# Editing a nanobody against a bacterial DUF1330 protein

The target is a bacterial DUF1330 domain-containing protein, and the sequence used here may be just one domain of it.

Target sequence: MSAFLIFHGTIIDADKFSEYAQAVPATLSPFDGSITLRGKADSVLCGKHQHAIIASLRFPDLQSAHGWYHSPAYQALIPKRDQAADFTVISYEALD

The site takes in the target's Thr10 to Asp15, which run from a strand through a loop into a helix, and Lys40 to Val44. Gln50, Ala52, Ile53 and Asp86 complete it. The binder is a nanobody of 112 residues.

Starting design: EVQLVESGGGLVQAGGSLRLSCVASGITLSKYATAWYRQPPGNERDWVATIHLDRTFYADSVKGRFTVSRDNAKNTLYLQMNSLEPEDTATYYCWDLEAKIWGQGTLVTVSS

Here is the predicted structure of the unmutated complex.
């Protein structure tokens, strides 16, 4: 079954976020990952939600998704990511 | 049609305080994250503080001395700067995620 990760985030430092975001695509290819959606929260129609942006990353399976997230290449970006944005990241198994 | 206008800068002695304002038109500041940046003379722009909803974030160099806040009714972002140091001398800018623009800036000079 395919998998995806959802990043819910709030940009703290836009300059560092731009640097982080530019570096992410190169880390995805070895895991056959791609960014499928990006968005800015328009409004909370029901419930509670604190983040301003969303990104969806798709992978062939959970093993690839976790392999990417824990890869040396992506892990090396996390210090700048954490300076640039406050993220909640959840992995999902797709229910196609 | 989208504008961010900073004000409140000036000359102040070390240990003093200033309150900066950024008035927005053409956008609603409360919708997305909004931030203060500063550019010291001859240096690149540095992030200072960000506010989104009730959550605030600060650079280590200003934590405990600066407070960011927002008045939604006035569509205005504030930066209260206390215990100012000469190293805080810079042009201060506001930035908003939706607008993706910078204001004109307001100069803060802290003398020793």
């Amino acid at each position: 079954m395919s998998a995806f990760l959802i990043f819910h985030g709030t940009i703290i430092d836009a300059d560092k976020f731009s640097e982080y975001a530019q570096a992410v695509p190169a880390t995805l290819s070895p895991f056959d990952g791609s960014i499928t959606l990006r968005g800015k929260a328009d409004s909370v129609l029901c419930g509670k939600h604190q983040h301003a942006i969303i990104a969806s990353l798709r992978f062939p399976d959970l093993q690839s998704a976790h392999g990417w997230y824990h890869s040396p290449a992506y892990q090396a970006l996390i210090p700048k990511r954490d300076q640039a944005a406050d993220f909640t990241v959840i992995s999902y198994e797709a229910l196609d | 049609e989208v504008q961010l206008v900073e004000s409140g800068g000036g000359l102040v002695q070390a240990g003093g305080s200033l309150r900066l304002s950024c008035v927005a038109s053409g956008i609603t500041l409360s919708k997305y994250a909004t931030a203060w940046y500063r550019q010291p003379p001859g240096n690149e722009r540095d992030w200072v503080a960000t506010i989104h909803l009730d959550r605030t974030f600060y650079a280590d160099s200003v934590k405990g001395r600066f407070t960011v806040s927002r008045d939604n009714a006035k569509n205005t972002l504030y930066l209260q700067m206390n215990s100012l140091e000469p190293e805080d001398t810079a042009t201060y800018y506001c930035w908003d995620l939706e607008a993706k623009i910078w204001g004109q800036g307001t100069l803060v000079t802290v003398s020793s």

Numbering is sequential along each chain and follows no antibody scheme. Every structure and binding outcome here is a computational prediction, not a measurement. Each step edits the current lead, meaning the best design so far, and is judged against it.

## Step 1: Tyr32Arg/Leu53Ile

The binder's Tyr32, in CDR1, rests against target Lys40 and Ala41 and hydrogen-bonds to the Ala41 backbone. Its Leu53, in CDR2, lies against target Gln50. Introduce Tyr32Arg/Leu53Ile and what you get is a decline in predicted binding.

The variant has no reliable pose. Arginine removes a flat ring and brings positive charge near Lys40, a plausible cause, though Ile53 may contribute. The starting design stays the lead.

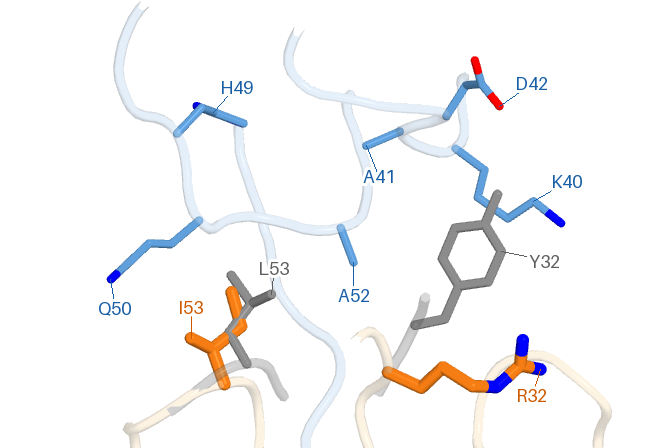
Tyr32Arg/Leu53Ile near target Lys40, Ala41 and Gln50, with old side chains gray, new ones orange and target residues blue. These views use one predicted model apiece and draw its polar contacts as dashes; only those that persist from model to model count as bonds in the text.

## Step 2: Leu53Lys/Phe57Leu

Leu53 changes along with another CDR2 residue, Phe57, whose ring contacts target Ile12 and Asp86. In terms of predicted binding, this pair is a long way behind the current lead.

No dependable placement emerges. Leucine may cover Ile12 less well than a ring does, but its effect cannot be separated from that of the added lysine.

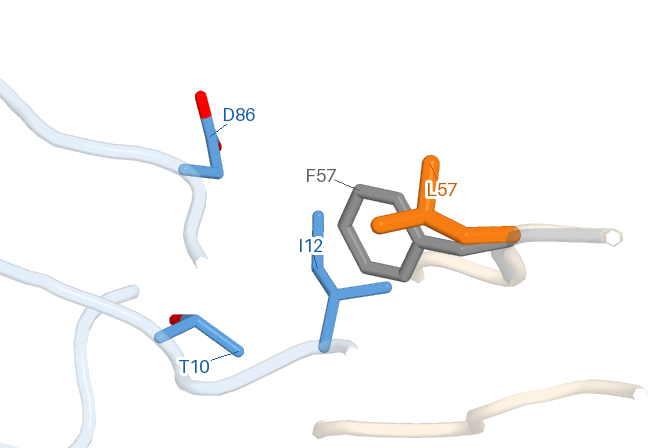
Phe57Leu, laid onto the earlier design's pose, with target Thr10, Ile12 and Asp86.

## Step 3: Leu53Val/Arg55Ser

The binder's Leu53 and Arg55 both lean on target Gln50, and Arg55 also forms a salt bridge with target Asp86. With Leu53Val/Arg55Ser introduced, predicted affinity falls sharply.

The model cannot settle on a complex. Both side chains get shorter, and serine cannot form the salt bridge, so lost reach and lost charge are both candidates.

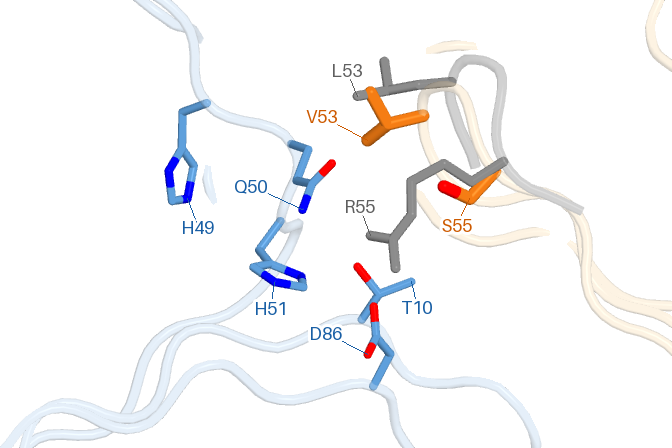
Leu53Val/Arg55Ser, laid onto the earlier design's pose, near target Gln50 and Asp86.

## Step 4: Phe57Leu/Glu98Asp

Here the change to Phe57, which covers target Ile12, is paired with one to Glu98, a CDR3 residue that only grazes target Lys40. This variant is predicted to engage the target far less strongly than the current lead.

Its pose is uncertain. Glu98Asp keeps the charge at a marginal contact, so suspicion falls on Phe57Leu, which step 2 also contained.

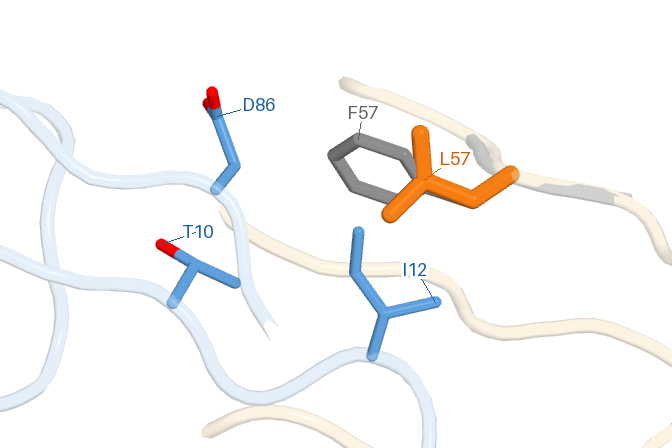
Phe57Leu, superimposed on the earlier design's pose, beside target Ile12 and Asp86.

## Step 5: Phe57Ile

This time the binder's ring against target Ile12 and Asp86 is the only thing replaced. Checked in silico, Phe57Ile looks like a major downgrade.

There is no trustworthy pose to inspect, but the loss belongs to position 57. Hydrophobicity alone is apparently not enough: a branched side chain probably cannot reproduce the ring's broad face.

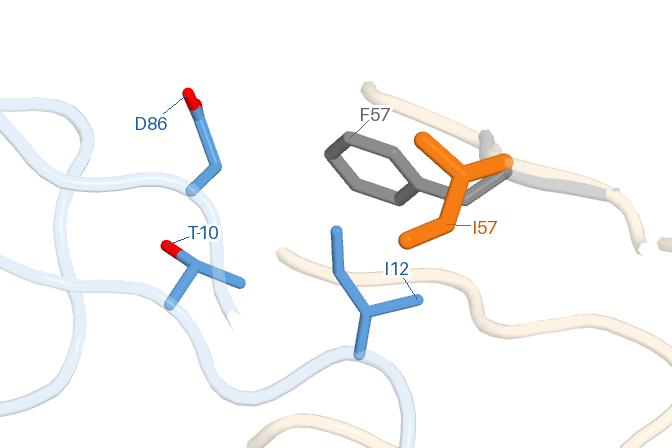
Phe57Ile, laid onto the earlier design's pose, with target Thr10, Ile12 and Asp86.

## Step 6: Lys31Glu/Thr34Gln

In the binder's CDR1, Lys31 lies against target Asp42 and forms a salt bridge with it, while Thr34 has no steady target contact. Introduce this pair and the model returns a steep decline in binding.

The variant finds no convincing pose. Reversing the charge beside Asp42 is the obvious suspect, although Gln34 could also disturb the nanobody itself.

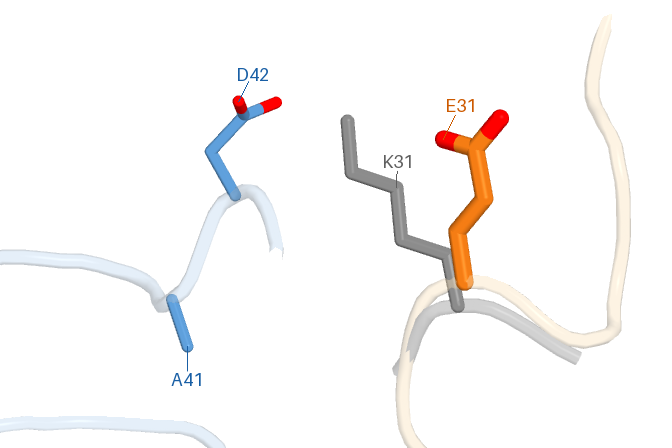
Lys31Glu, superimposed on the earlier design's pose, near target Ala41 and Asp42.

## Step 7: Lys31Glu

Now the binder's salt-bridge partner for target Asp42 changes alone. In terms of computed binding, Lys31Glu is a large setback from the current lead.

Again the placement is unresolved, so this edit is enough to do the damage without Thr34Gln. It probably turns an attraction into repulsion between two carboxylates.

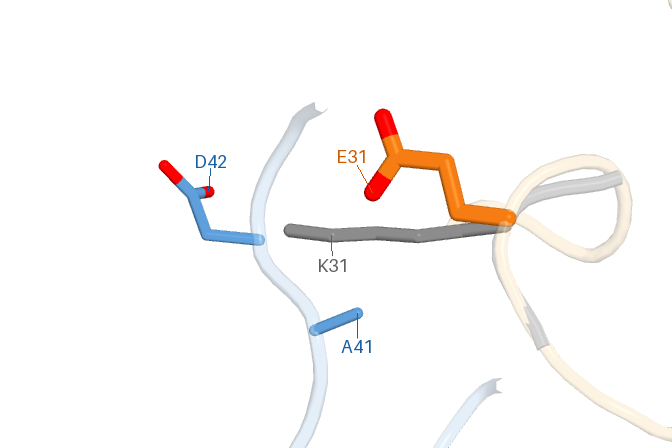
Lys31Glu with target Ala41 and Asp42.

## Step 8: Phe57Ser

The binder's Phe57, lying against target Ile12 and Asp86, becomes a small polar residue. With Phe57Ser introduced, modelled affinity drops a long way.

No reliable complex is found. Serine would leave Ile12 largely uncovered, which fits the idea that this position needs a broad nonpolar surface.

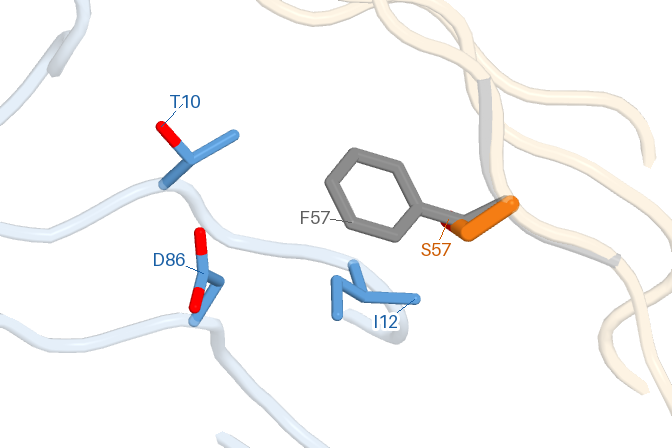
Phe57Ser, laid onto the earlier design's pose, with target Thr10, Ile12 and Asp86.

## Step 9: Thr50Glu/Arg55Phe

The binder's Thr50, in CDR2, touches target Ile12 and hydrogen-bonds to its backbone. Arg55 contacts target Gln50 and pairs with Asp86. The Thr50Glu/Arg55Phe variant is expected to bind much more weakly than the current lead.

Its position on the target is undetermined. Glutamate would push a charge against hydrophobic Ile12, and phenylalanine cannot form a salt bridge. Either could suffice, and the starting design remains the lead.

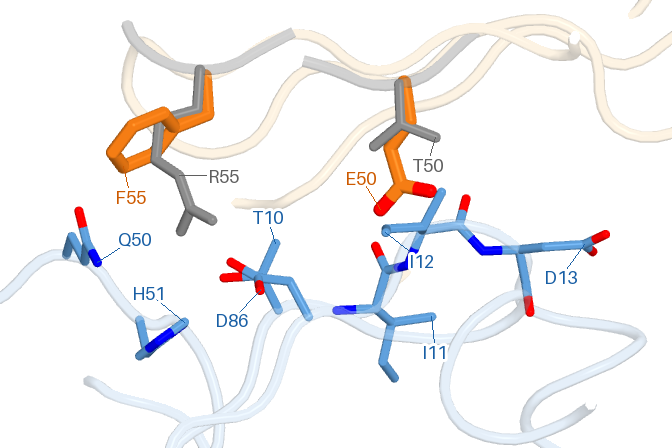
Thr50Glu/Arg55Phe, laid onto the earlier design's pose, near target Ile12, Gln50 and Asp86.

## Step 10: Ala33Ser/Glu98Phe

Both binder residues make only light contact, Ala33 in CDR1 with target Thr10 and Ile11, and Glu98 with target Lys40. Checked in silico, Ala33Ser/Glu98Phe looks like an upgrade.

Ser33 also brushes target Ala52, while Phe98 still only grazes Lys40. Elsewhere, Arg55 gains a hydrogen bond to target Thr10, His52 loses its packing on target His51, and Phe57 loses its packing on Asp86. These shifts do not clearly explain the gain, though removing an acid near the target's Asp42 may help. Both edits are carried forward.

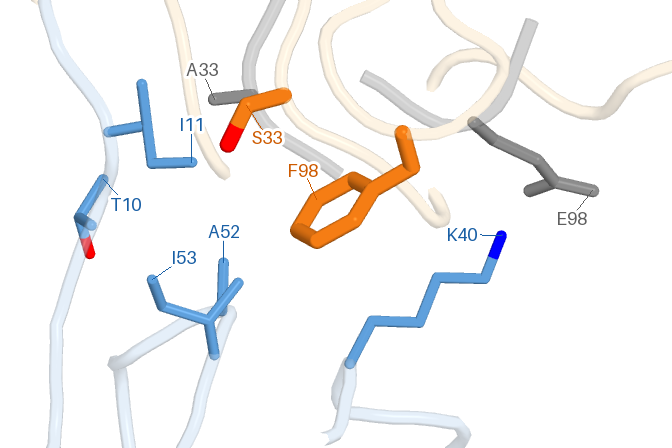
Ala33Ser/Glu98Phe with target Thr10, Ile11, Lys40 and Ala52.

## Step 11: Arg55Lys

In the current lead, Arg55 hydrogen-bonds to target Thr10, rests on Gln50 and pairs with Asp86. Introduce Arg55Lys and predicted binding declines.

Lysine keeps the salt bridge and hydrogen-bonds to Gln50, but loses the Thr10 bond and the Gln50 packing. Binder Ser33 gains a hydrogen bond to the target's Ile11 backbone. Charge alone seems insufficient, perhaps because arginine's wide, flat tip reaches more partners at once. Arg55 stays.

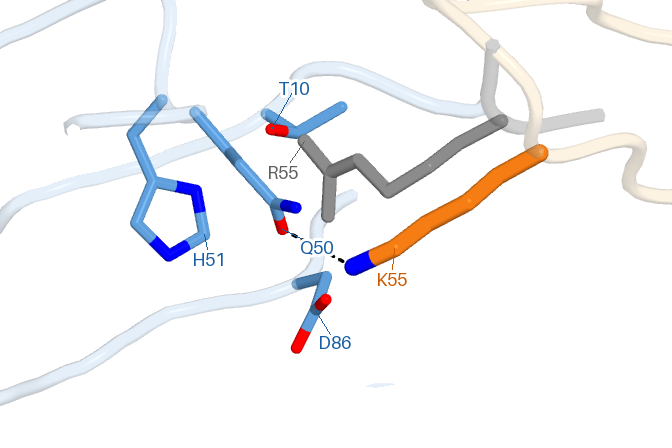
Arg55Lys with target Thr10, Gln50, His51 and Asp86.

## Step 12: Phe98Arg

The binder's Phe98 makes only glancing contact with target Lys40. In terms of predicted binding, Phe98Arg is an improvement over the current lead.

Arg98 hydrogen-bonds to the target's Ala41 backbone and forms a salt bridge with Asp42, while binder Lys31 gives up its own bridge to Asp42. Tyr32 gains packing on target Ala41 and Ala52, and Ser33 bonds to the Ile11 backbone. His52 loses its Ala52 contact and Arg55 its Thr10 bond. A long, positive side chain probably suits this acidic loop better than a ring does. Arg98 joins the lead.

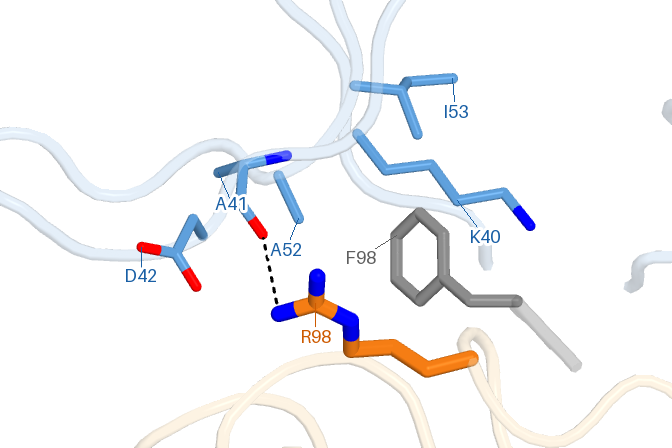
Phe98Arg with target Lys40, Ala41 and Asp42.

## Step 13: Thr50Ala

The binder's Thr50 both touches target Ile12 and hydrogen-bonds to its backbone. With Thr50Ala introduced, computed affinity falls steeply.

The model no longer places the binder with confidence. Alanine lacks threonine's hydroxyl and some of its bulk, so this spot seems to need a compact side chain that can both bond and pack. That would also fit the glutamate in step 9.

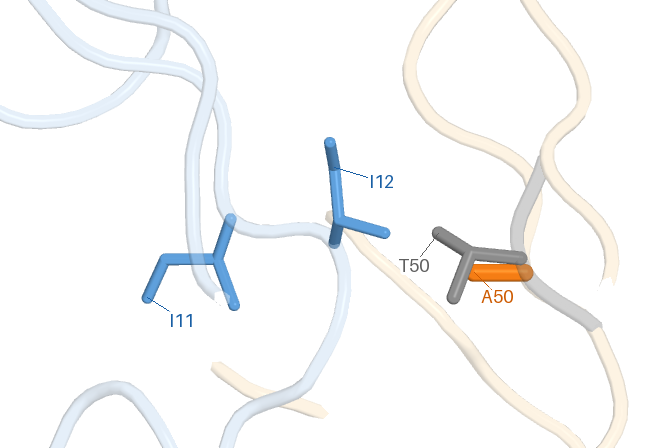
Thr50Ala, laid onto the earlier design's pose, with target Ile11 and Ile12.

## Step 14: Phe57His/Arg98Tyr

The binder's Phe57 covers target Ile12, and its Arg98 binds the target's Ala41 backbone and Asp42. The Phe57His/Arg98Tyr variant is predicted to hold the target far less strongly than the current lead.

No dependable pose results. Histidine offers a smaller, more polar ring, and tyrosine gives up the positive charge. An earlier lead tolerated an aromatic residue at 98, which makes position 57 the likelier culprit, without proving it.

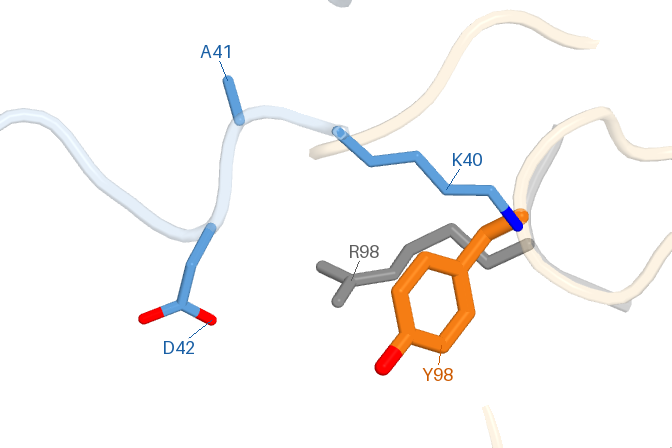
Arg98Tyr with target Lys40, Ala41 and Asp42.

## Step 15: Ser30Asn/Lys100Asp

The binder's Ser30, in CDR1, has no steady target contact. Its Lys100, in CDR3, sits close to target Lys40, which carries the same charge. Checked in silico, this pair looks like an upgrade.

Asn30 brushes target Ala41 and Asp42, Asp100 lightly touches Lys40, and Arg98 loses its salt bridge with Asp42. Relief of the repulsion between lysines is a plausible explanation, though neither edit is tested alone. Both enter the lead.

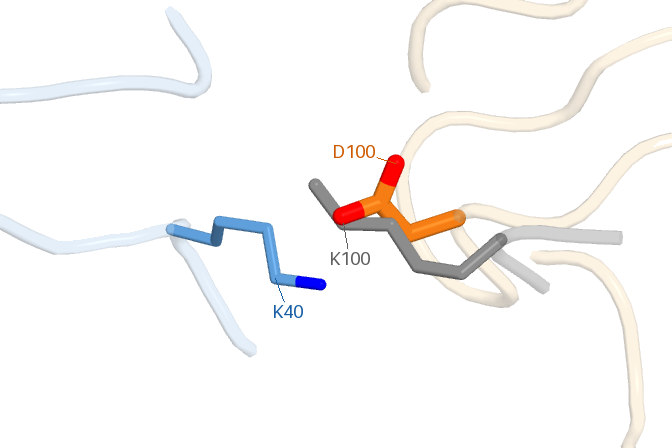
Lys100Asp beside target Lys40.

## Step 16: Leu53Glu/Arg98Lys

The binder's Leu53 lies against target Gln50, and Arg98 now hydrogen-bonds to target Lys40 through its own backbone. Introduce Leu53Glu/Arg98Lys and what you get is essentially no shift in predicted binding.

Glu53 only skims target His49 and Gln50, Lys98 keeps the backbone bond, and binder His52 loses a hydrogen bond to target Thr10. Lysine preserves both charge and backbone, which may explain its acceptance. Position 53 seems tolerant too, unless the effects cancel. The lead is unchanged.

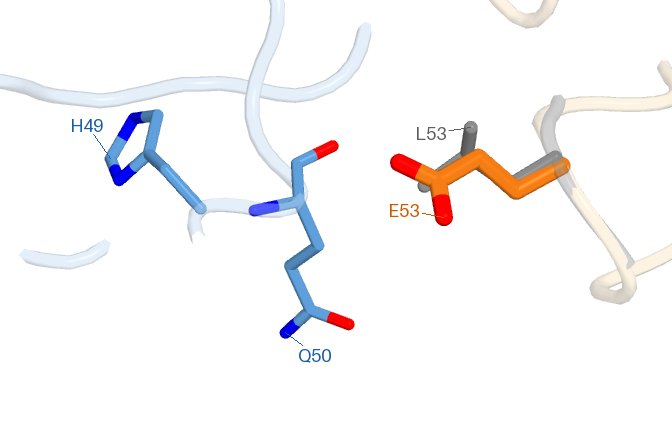
Leu53Glu with target His49 and Gln50.

## Step 17: Leu97Glu/Asp100Lys

The binder's Leu97, in CDR3, nestles against target Lys40 and Ile53 and bonds to Lys40 through its backbone. Asp100 lightly touches Lys40. In terms of modelled binding, Leu97Glu/Asp100Lys falls far behind the current lead.

Glu97 loses those contacts and lies against target Ile11, while Lys100 has no steady partner. Binder Trp95 loses its packing on Ile11, and His52 its bond to Thr10. New contacts from Tyr32 to Lys40 and Ala41, and from Arg55 to Thr10, do not compensate. A charge in a hydrophobic spot and the return of lysine near Lys40 may both be costly. Neither edit is kept.

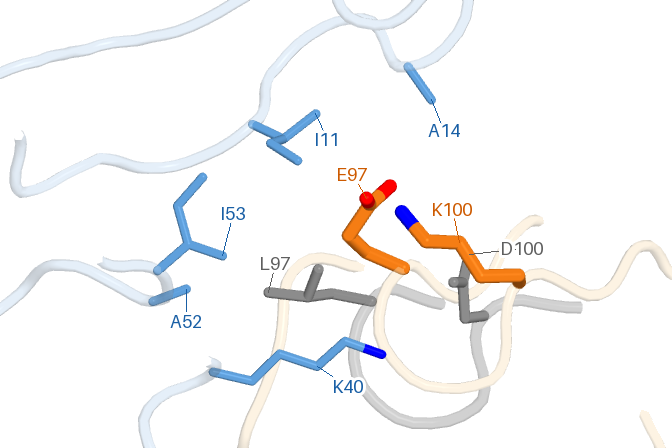
Leu97Glu/Asp100Lys with target Ile11, Lys40 and Ile53.

## The resulting design

The best design is the lead from step 15, carrying Ser30Asn/Ala33Ser/Glu98Arg/Lys100Asp. It is predicted to bind far better than the start, and its modelled interface is confident.

Final design: EVQLVESGGGLVQAGGSLRLSCVASGITLNKYSTAWYRQPPGNERDWVATIHLDRTFYADSVKGRFTVSRDNAKNTLYLQMNSLEPEDTATYYCWDLRADIWGQGTLVTVSS

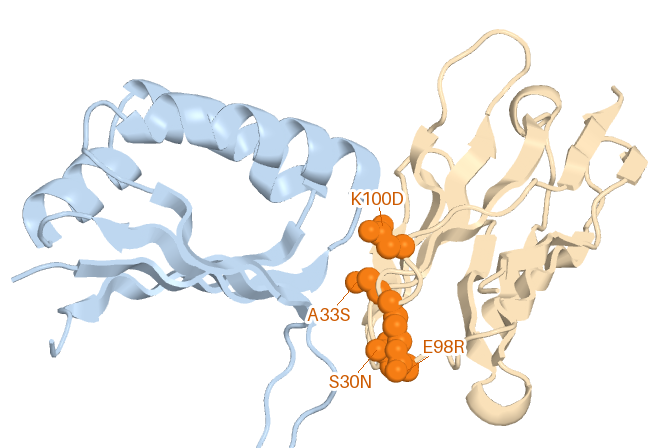
The whole final complex, with the target pale blue, the binder pale orange and side chains that differ from the start as orange spheres.

## What this target wants from a binder

The predictions favor an interface built around target Ile12. The binder should offer it phenylalanine at 57 and a compact hydrogen-bonding threonine at 50. Binder Trp47, Tyr37, Arg45 and Trp95 extend this grip along target Ile11 to Asp15, and His52 holds Thr10 and Gln50, although none of these is tested by an edit. Ser33 adds a bond to the Ile11 backbone.

Opposite target Asp86, arginine at 55 is preferred even to lysine. Around target Lys40 and Ala41, the modelled interface uses aromatic Tyr32, hydrophobic Leu97 and backbone bonds from 97 and 98. Arginine, or possibly lysine, suits 98, and aspartate at 100 is favored in combination with Asn30. Position 53 appears more forgiving.

The predictions argue against replacing the ring at 57, stripping the hydroxyl from 50, or putting an acid at 31, where it faces target Asp42. Less certainly, they also disfavor an acid at 97 and a positive charge at 32 or 100, close to target Lys40.